# A nanobody against an archaeal nascent polypeptide-associated complex protein

Target, the nascent polypeptide-associated complex protein of Aeropyrum pernix: MLPVNPRDLEKMMRRLGIKVEQLSADEARIVLGSGETMVFRSPTVIVMRAKGQPPMVYLVGDYTVEKPREETAAEITEEDVALVAEQAGVSMEEARKALEESGGDIAEAILRLKGEE

Starting nanobody: EVQLVESGGGVVQPGGSLRLSCAASGFTISRDDMYWYRQAAGIERELIAAILPDGRTFYVDSVKGRFTISRDNSENTMYLQMNSLRAEDTGLYYCARHVKRYDPSTGTYRGFYSWGQGTLVTVSS

Co-folded model of the target and the binder:
């Protein structure tokens, strides 16, 4: 049940007492939960405001989808723990704890264990 | 918007040298812990080297003395100089950045690596 074009939407909204503002933009980006990004080139941006309500934004235009960048969780492996233990001169248990506190960052874990030397 | 792009891979004879590059965009390379990893066929990615914001470096024993990690902050680019290459150095080489992301559901930060696409190094006669 969506309006066919912005003019029809504006007329309907005005009859309902909703303020409508049309903006031009060079680009709009929507970062999705999947990690993909919708990229609009030169979209029409319509802002609708009703008293006492958050504004609503309606994007009109074509878009493309950019794929997400590669990213993986920093898993702590036994090899990582052994490396940290060796480099910092500490036990495996101390190394594991430092890695956990560092979010799996090997360099940060080593630095924490060596202190501020 | 964070991007890591590796280059410089190729085919080289044993004993030869290659220099890999990792061009970074969307962040300042000198502010983060940066890594080189490699992956041979059928094996998980393995750490090769790291460089810290303060310039300190780490190498795994298998490459120590042969590989040198460095960066050029004006070019926002990290490098891996690989000398005295061996057949076992063959693999796909990745640069990586460690990031922490806040998870509001747990109220804590979790660690992630951001990876490039990799550059292939083949050491063969």
């Amino acid at each position: 049940m969506l309006p066919v074009n912005p003019r029809d939407l504006e007329k309907m909204m005005r009859r309902l007492g909703i303020k409508v503002e049309q903006l031009s933009a060079d680009e709009a980006r929507i970062v999705l939960g999947s990690g993909e990004t919708m990229v609009f080139r030169s979209p029409t941006v319509i802002v609708m405001r009703a008293k006492g309500q958050p504004p609503m934004v309606y994007l009109v235009g074509d878009y493309t989808v950019e794929k997400p960048r590669e990213e993986t969780a920093a898993e702590i492996t036994e090899e990582d723990v052994a490396l940290v233990a060796e480099q910092a001169g500490v036990s495996m248990e101390e190394a594991r704890k430092a890695l956990e506190e560092s979010g799996g960052d090997i360099a940060e874990a080593i630095l924490r264990l060596k202190g501020e030397e | 918007e964070v991007q890591l792009v590796e280059s410089g891979g190729g085919v080289v004879q044993p004993g030869g040298s290659l220099r890999l590059s990792c061009a970074a965009s969307g962040f300042t390379i000198s502010r983060d812990d940066m890594y080189w990893y490699r992956q041979a066929a059928g094996i998980e990615r393995e750490l090769i080297a790291a460089i810290l914001p303060d310039g300190r470096t780490f190498y795994v024993d298998s490459v120590k003395g042969r590989f040198t990690i460095s960066r050029d902050n004006s070019e926002n680019t990290m490098y891996l100089q690989m000398n005295s290459l061996r057949a076992e150095d063959t693999g796909l080489y990745y640069c990586a950045r460690h990031v922490k992301r806040y998870d509001p559901s747990t109220g804590t930060y979790r660690g992630f690596y951001s990876w490039g696409q990799g550059t292939l190094v083949t050491v063969s006669s």

The site joined an acidic target loop, Glu70 to Ala74, with a turn at Gly103 to Asp105 and the following helix, which presented Ile106, Ala107, Ile110 and Leu111. The nanobody's CDR3 paired with the loop backbone, CDR1 met the turn, and CDR2 covered the helix.

All structures were computed, and every effect described came from a prediction model's rating of the interface rather than from measurement. Numbering is sequential along each chain, not by an antibody scheme. Every mutation was in the nanobody, and each trial was compared with the baseline, the best design up to that point.

## The helix and its first turn

Trial 1 put tyrosine in place of Leu52 and valine in place of both Arg56 and Phe58. Leu52 had rested on target Ala107, Phe58 on target Ala107 and Ile110, and Arg56 had grazed target Leu111. The combination was predicted to be severely damaging, and no reliable binding arrangement emerged. Enlarging one hydrophobic side chain while shrinking another may have spoiled the fit to the helix.

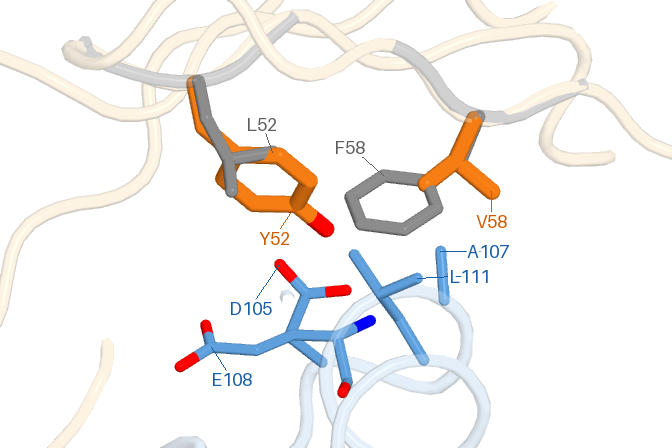
Tyrosine for Leu52 and valine for Phe58 near target Ala107 and Leu111, with the old binder overlaid on the new pose, old side chains gray, new ones orange and target residues blue. These views use one predicted model apiece and draw its polar contacts as dashes; a bond that most other predictions lack is treated as absent in the text.

Trial 2 placed lysine at Tyr35 and tyrosine at Gly111. Tyr35 had hydrogen-bonded to target Asp105 and the backbone of target Ile106 and Ala107, while Gly111 had paired backbones with target Ala74. The predicted damage was large, and the nanobody could not be placed with confidence. Lysine, although complementary in charge, probably could not reproduce the tyrosine's bonding, and bulk at 111 may have crowded the loop.

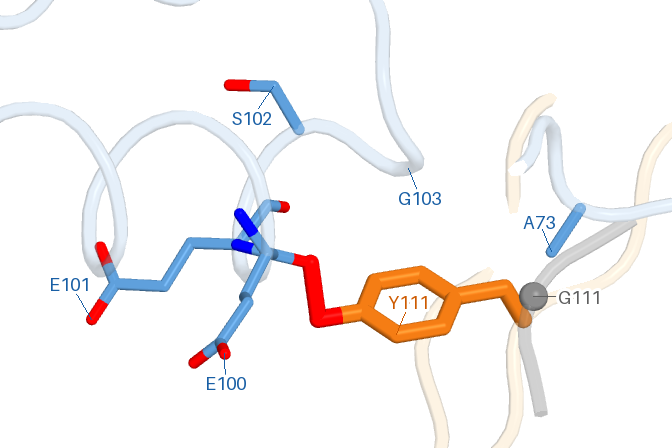
Tyrosine for Gly111, overlaid near target Ala73 and Glu100 to Gly103.

Trial 3 combined lysine in place of Tyr35 with tryptophan in place of Phe112, which had lain along target Glu71, Thr72 and Ala73. This too was predicted to be highly damaging, leaving the pose uncertain. The shared lysine was the natural suspect, although it was never tested alone.

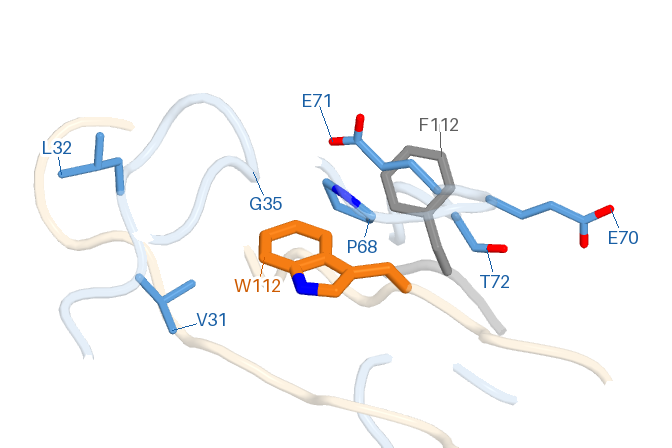
Tryptophan for Phe112, overlaid near target Glu70, Glu71 and Thr72.

## Around target Asp105

Trial 4 introduced threonine in place of Asp32, phenylalanine in place of His98 and tyrosine in place of Pro104. Only His98 had made persistent contacts, hydrogen-bonding to target Asp105 and the target Gly103 backbone. The set was predicted to be slightly advantageous and became the baseline. Phe98 lay against target Ala74, Gly104 and Asp105, while the other two still made no lasting contact. A flat ring over small residues may have repaid the lost hydrogen bonds.

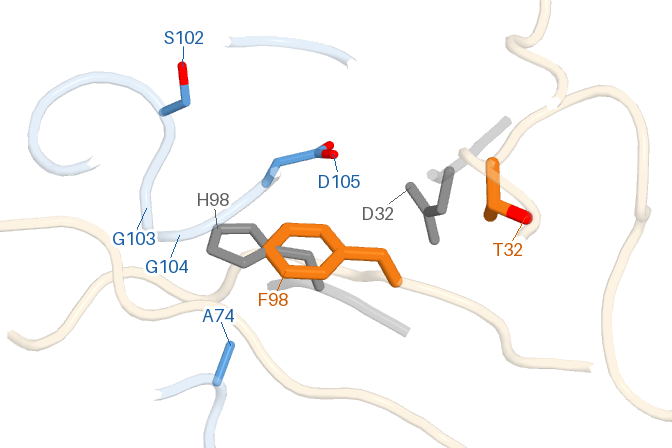
Phenylalanine for His98 and threonine for Asp32, with target Ala74, Gly104 and Asp105.

Trial 5 put threonine in place of Asp33, which had sat near the similarly charged target Asp105 and Glu108, and histidine back in place of Phe98. The pair was predicted to be tolerated, with no real change, so the baseline stayed. Thr33 touched and hydrogen-bonded to target Asp105, and His98 regained its bond to target Gly103. Relief of repulsion may have offset the loss of the phenyl ring.

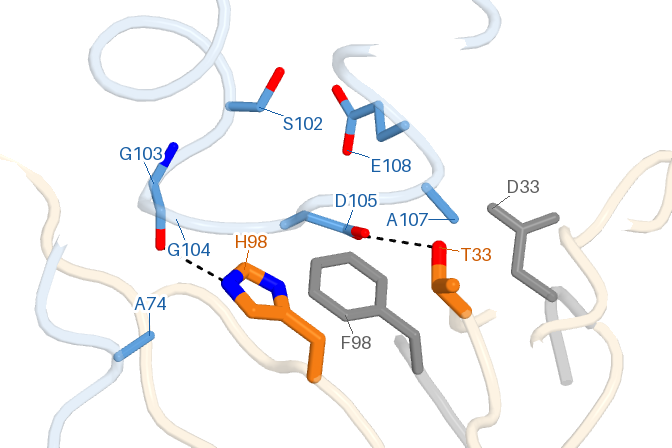
Histidine for Phe98 and threonine for Asp33, with target Gly103, Asp105 and Glu108.

Trial 6 tried asparagine in place of that same Asp33, with alanine in place of Thr28 and proline in place of Tyr104, neither of which had steadily touched the target. The result was predicted to be damaging. Asn33 bonded to target Asp105, but Tyr35 lost its bonds to the backbone of target Ile106 and Ala107, which plausibly outweighed the gain.

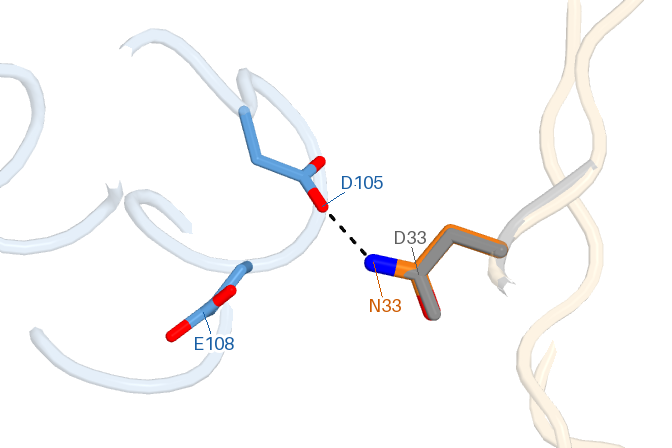
Asparagine for Asp33, overlaid near target Asp105 and Glu108.

## CDR3 between the loop and the turn

Trial 7 put lysine in place of Phe98, tyrosine in place of Arg110 and leucine in place of Tyr113. Phe98 had covered the turn, Arg110 had brushed target Ala73 and Gly103, and Tyr113 had leaned on target Ala74 while pairing backbones with target Thr72. These mutations were predicted to be severely damaging, and no dependable pose was found. Removing both rings beside target Ala74 was a likely cause.

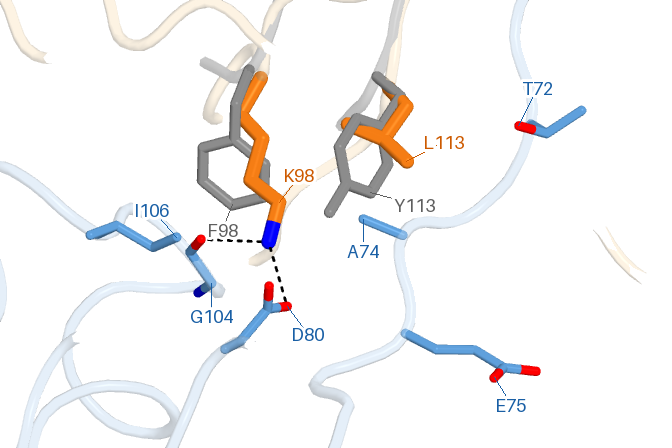
Lysine for Phe98 and leucine for Tyr113, overlaid near target Thr72, Ala74 and Gly104.

Trial 8 paired threonine in place of Asp33, still facing the target's carboxylates, with tyrosine in place of Phe112, then resting on target Ala73. Predicted to be advantageous, both were carried forward. Thr33 again bonded to and nestled against target Asp105, Tyr112 reached target Glu71 as well as Ala73, and Leu52 recovered its contact with target Ala107. Trading repulsion for a hydrogen bond, now with Phe98 retained, probably helped.

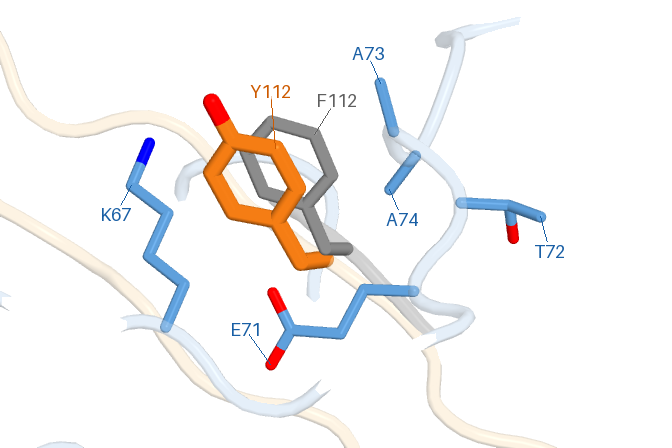
Tyrosine for Phe112, overlaid near target Glu71 and Ala73.

Trial 9 put alanine in place of Thr28, leucine in place of Lys100 and proline in place of the noncontacting Tyr104. Thr28 had a backbone bond to target Gly33 in this baseline, and Lys100 had touched target Ser102 and formed a salt bridge with target Glu108. The set was predicted to be tolerated without benefit and was not kept. Leu100 only skimmed the turn, but a salt bridge between nanobody Arg45 and target Glu70 may have compensated.

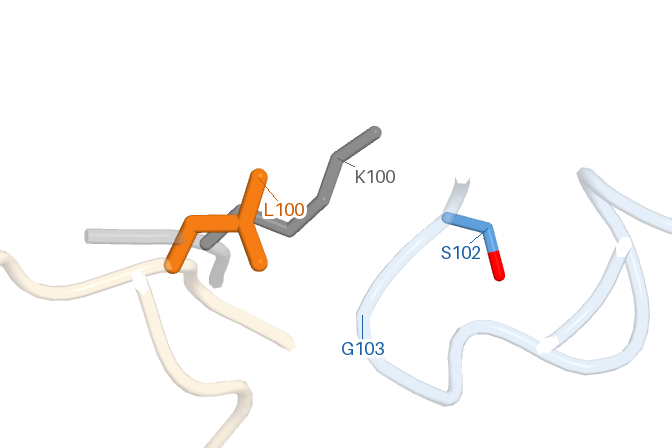
Leucine for Lys100, overlaid near target Ser102 and Gly103.

## The rim and its links to the center

Trial 10 introduced proline in place of Tyr102, arginine in place of Thr108 and valine in place of Tyr109, none of which had held a stable contact. The trio was predicted to be slightly advantageous and became the baseline. Val109 lightly met target Glu100 to Gly103, and Phe58 gained contact with target Ala107. These small shifts did not clearly explain the improvement.

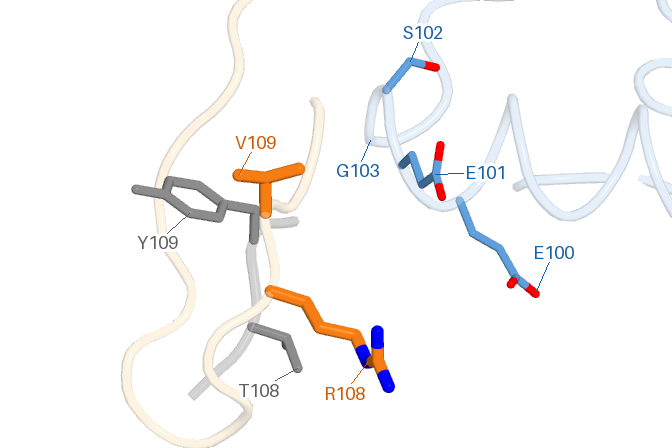
Valine for Tyr109 and arginine for Thr108, with target Glu100 to Gly103.

Trial 11 put valine in place of Ile29, aspartate in place of Thr32 and histidine in place of Phe98. Only Phe98 had consistently engaged the target, at Ala74, Gly104 and Asp105. The change was predicted to be damaging. His98 bonded to target Gly103 but no longer covered target Ala74 or Gly104, suggesting that nonpolar coverage was worth more here, though the other mutations may have contributed.

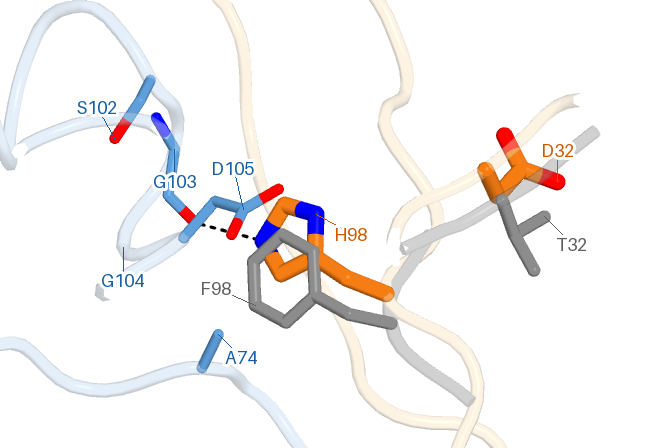
Histidine for Phe98 and aspartate for Thr32, with target Ala74 and Gly103 to Asp105.

Trial 12 tested isoleucine in place of Arg56, tyrosine in place of Val99 and histidine in place of Tyr113. The old residues had rested on target Leu111, Ser34 and Ala74, respectively. The variant was predicted to be strongly damaging. Ile56 and His113 preserved their predecessors' contacts and Tyr99 bonded to target Glu71, so the local changes explained little. The cost may have arisen elsewhere, as Leu52 and Phe58 both lost contact with target Ala107.

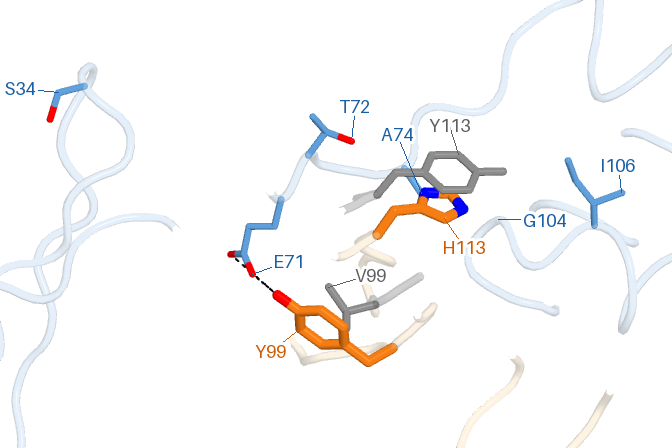
Histidine for Tyr113 and tyrosine for Val99, with target Ser34, Glu71 and Ala74.

Trial 13 put leucine in place of Lys100, the partner of target Glu108, and phenylalanine in place of Tyr112, which had lain on target Glu71 and Ala73. The pair was predicted to be tolerated, and the baseline stood. Leu100 settled on target Gly103, and Phe112 kept both ring contacts. The hydroxyl at 112 thus seemed dispensable, pointing indirectly to Thr33 for the gain in trial 8.

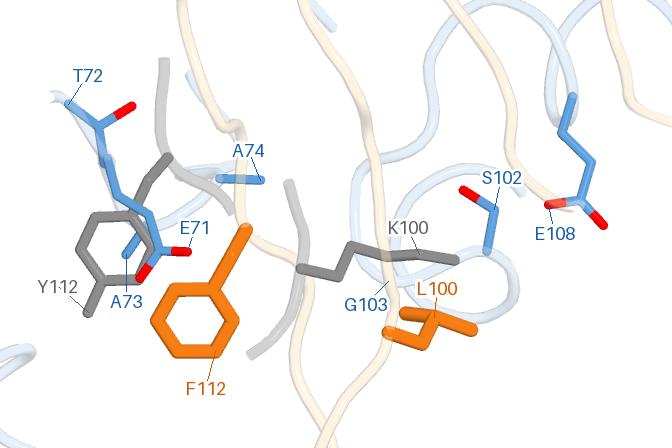
Phenylalanine for Tyr112 and leucine for Lys100, with target Glu71, Ala73, Gly103 and Glu108.

Trial 14 used serine in place of Arg31, histidine in place of Phe98 and tyrosine in place of Val109. Arg31 had grazed target Gly33 and Val109 target Glu100 to Gly103, while Phe98 had covered the turn. Together they were predicted to be very damaging. His98 again bonded to target Gly103 without covering target Ala74, and Tyr35 and Phe58 lost their packing against target Ala107. Histidine had accompanied milder outcomes before, so its companions probably added to the loss.

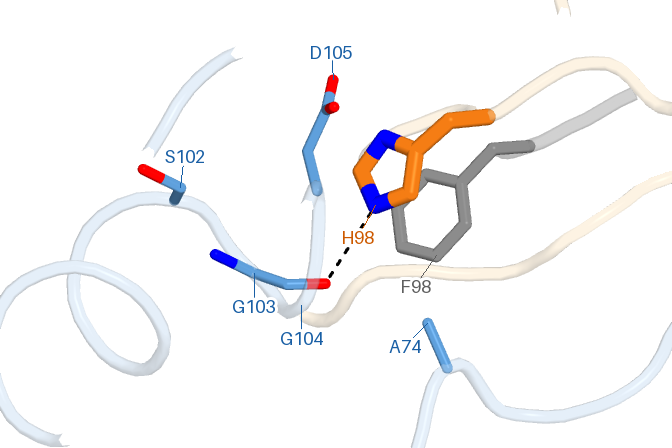
Histidine for Phe98, with target Ala74 and Ser102 to Asp105.

## The target's glutamates beside CDR3

Trial 15 put glutamine in place of Lys100, threonine in place of Arg101 and aspartate in place of Gly111. Lys100 had formed a salt bridge with target Glu108, and Arg101 with target Glu36 and Glu71, while Gly111 had bonded to the backbone of target Ala74 and Gly103. The combination was predicted to be severely damaging, with no credible pose. Removing two positive charges and adding a negative one probably suited this acidic surface poorly, and aspartate may also have disturbed the backbone pairing.

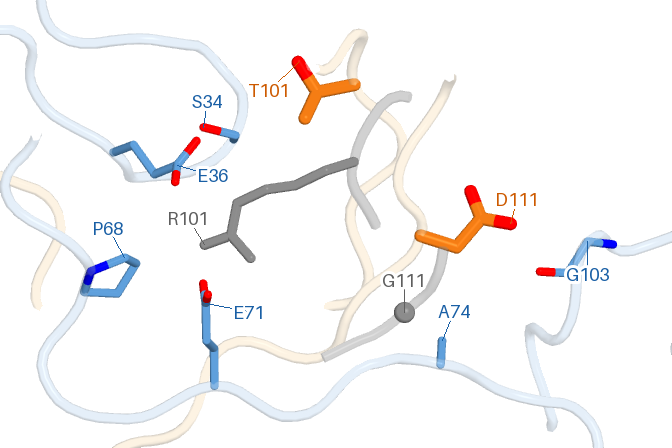
Threonine for Arg101 and aspartate for Gly111, with target Glu36, Glu71, Ala74 and Gly103.

## The whole interface

The best design was the one from trial 10: EVQLVESGGGVVQPGGSLRLSCAASGFTISRTTMYWYRQAAGIERELIAAILPDGRTFYVDSVKGRFTISRDNSENTMYLQMNSLRAEDTGLYYCARFVKRPDYSTGRVRGYYSWGQGTLVTVSS

It carried Thr32, Phe98 and Tyr104 from trial 4, Thr33 and Tyr112 from trial 8, and Pro102, Arg108 and Val109 from trial 10. Together these were predicted to be highly advantageous relative to the start, although confidence in the modelled interface was only moderate.

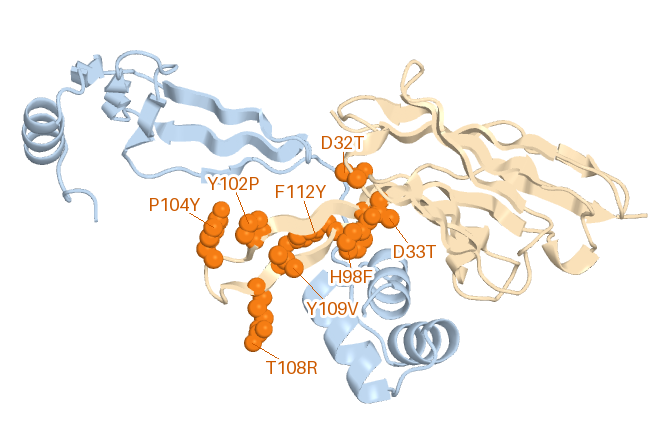
The final complex, with the target pale blue, the nanobody pale orange and side chains that differ from the start as orange spheres.

The predictions favored a binder that met target Asp105 with neutral hydroxyl groups, from Thr33 and Tyr35, and covered the neighboring small residues with the rings of Phe98 and Tyr113. They favored keeping hydrophobic Leu52 and Phe58 on the helix, Gly111 against the loop backbone, phenylalanine or tyrosine at 112, and probably a positive residue at 101, whereas the Lys100 salt bridge appeared optional. They disfavored designs with lysine at 35 or 98, a bulky or acidic residue at 111, or broadly weakened packing around target Ala107. Because mutations always came in groups, each of these preferences remained an inference.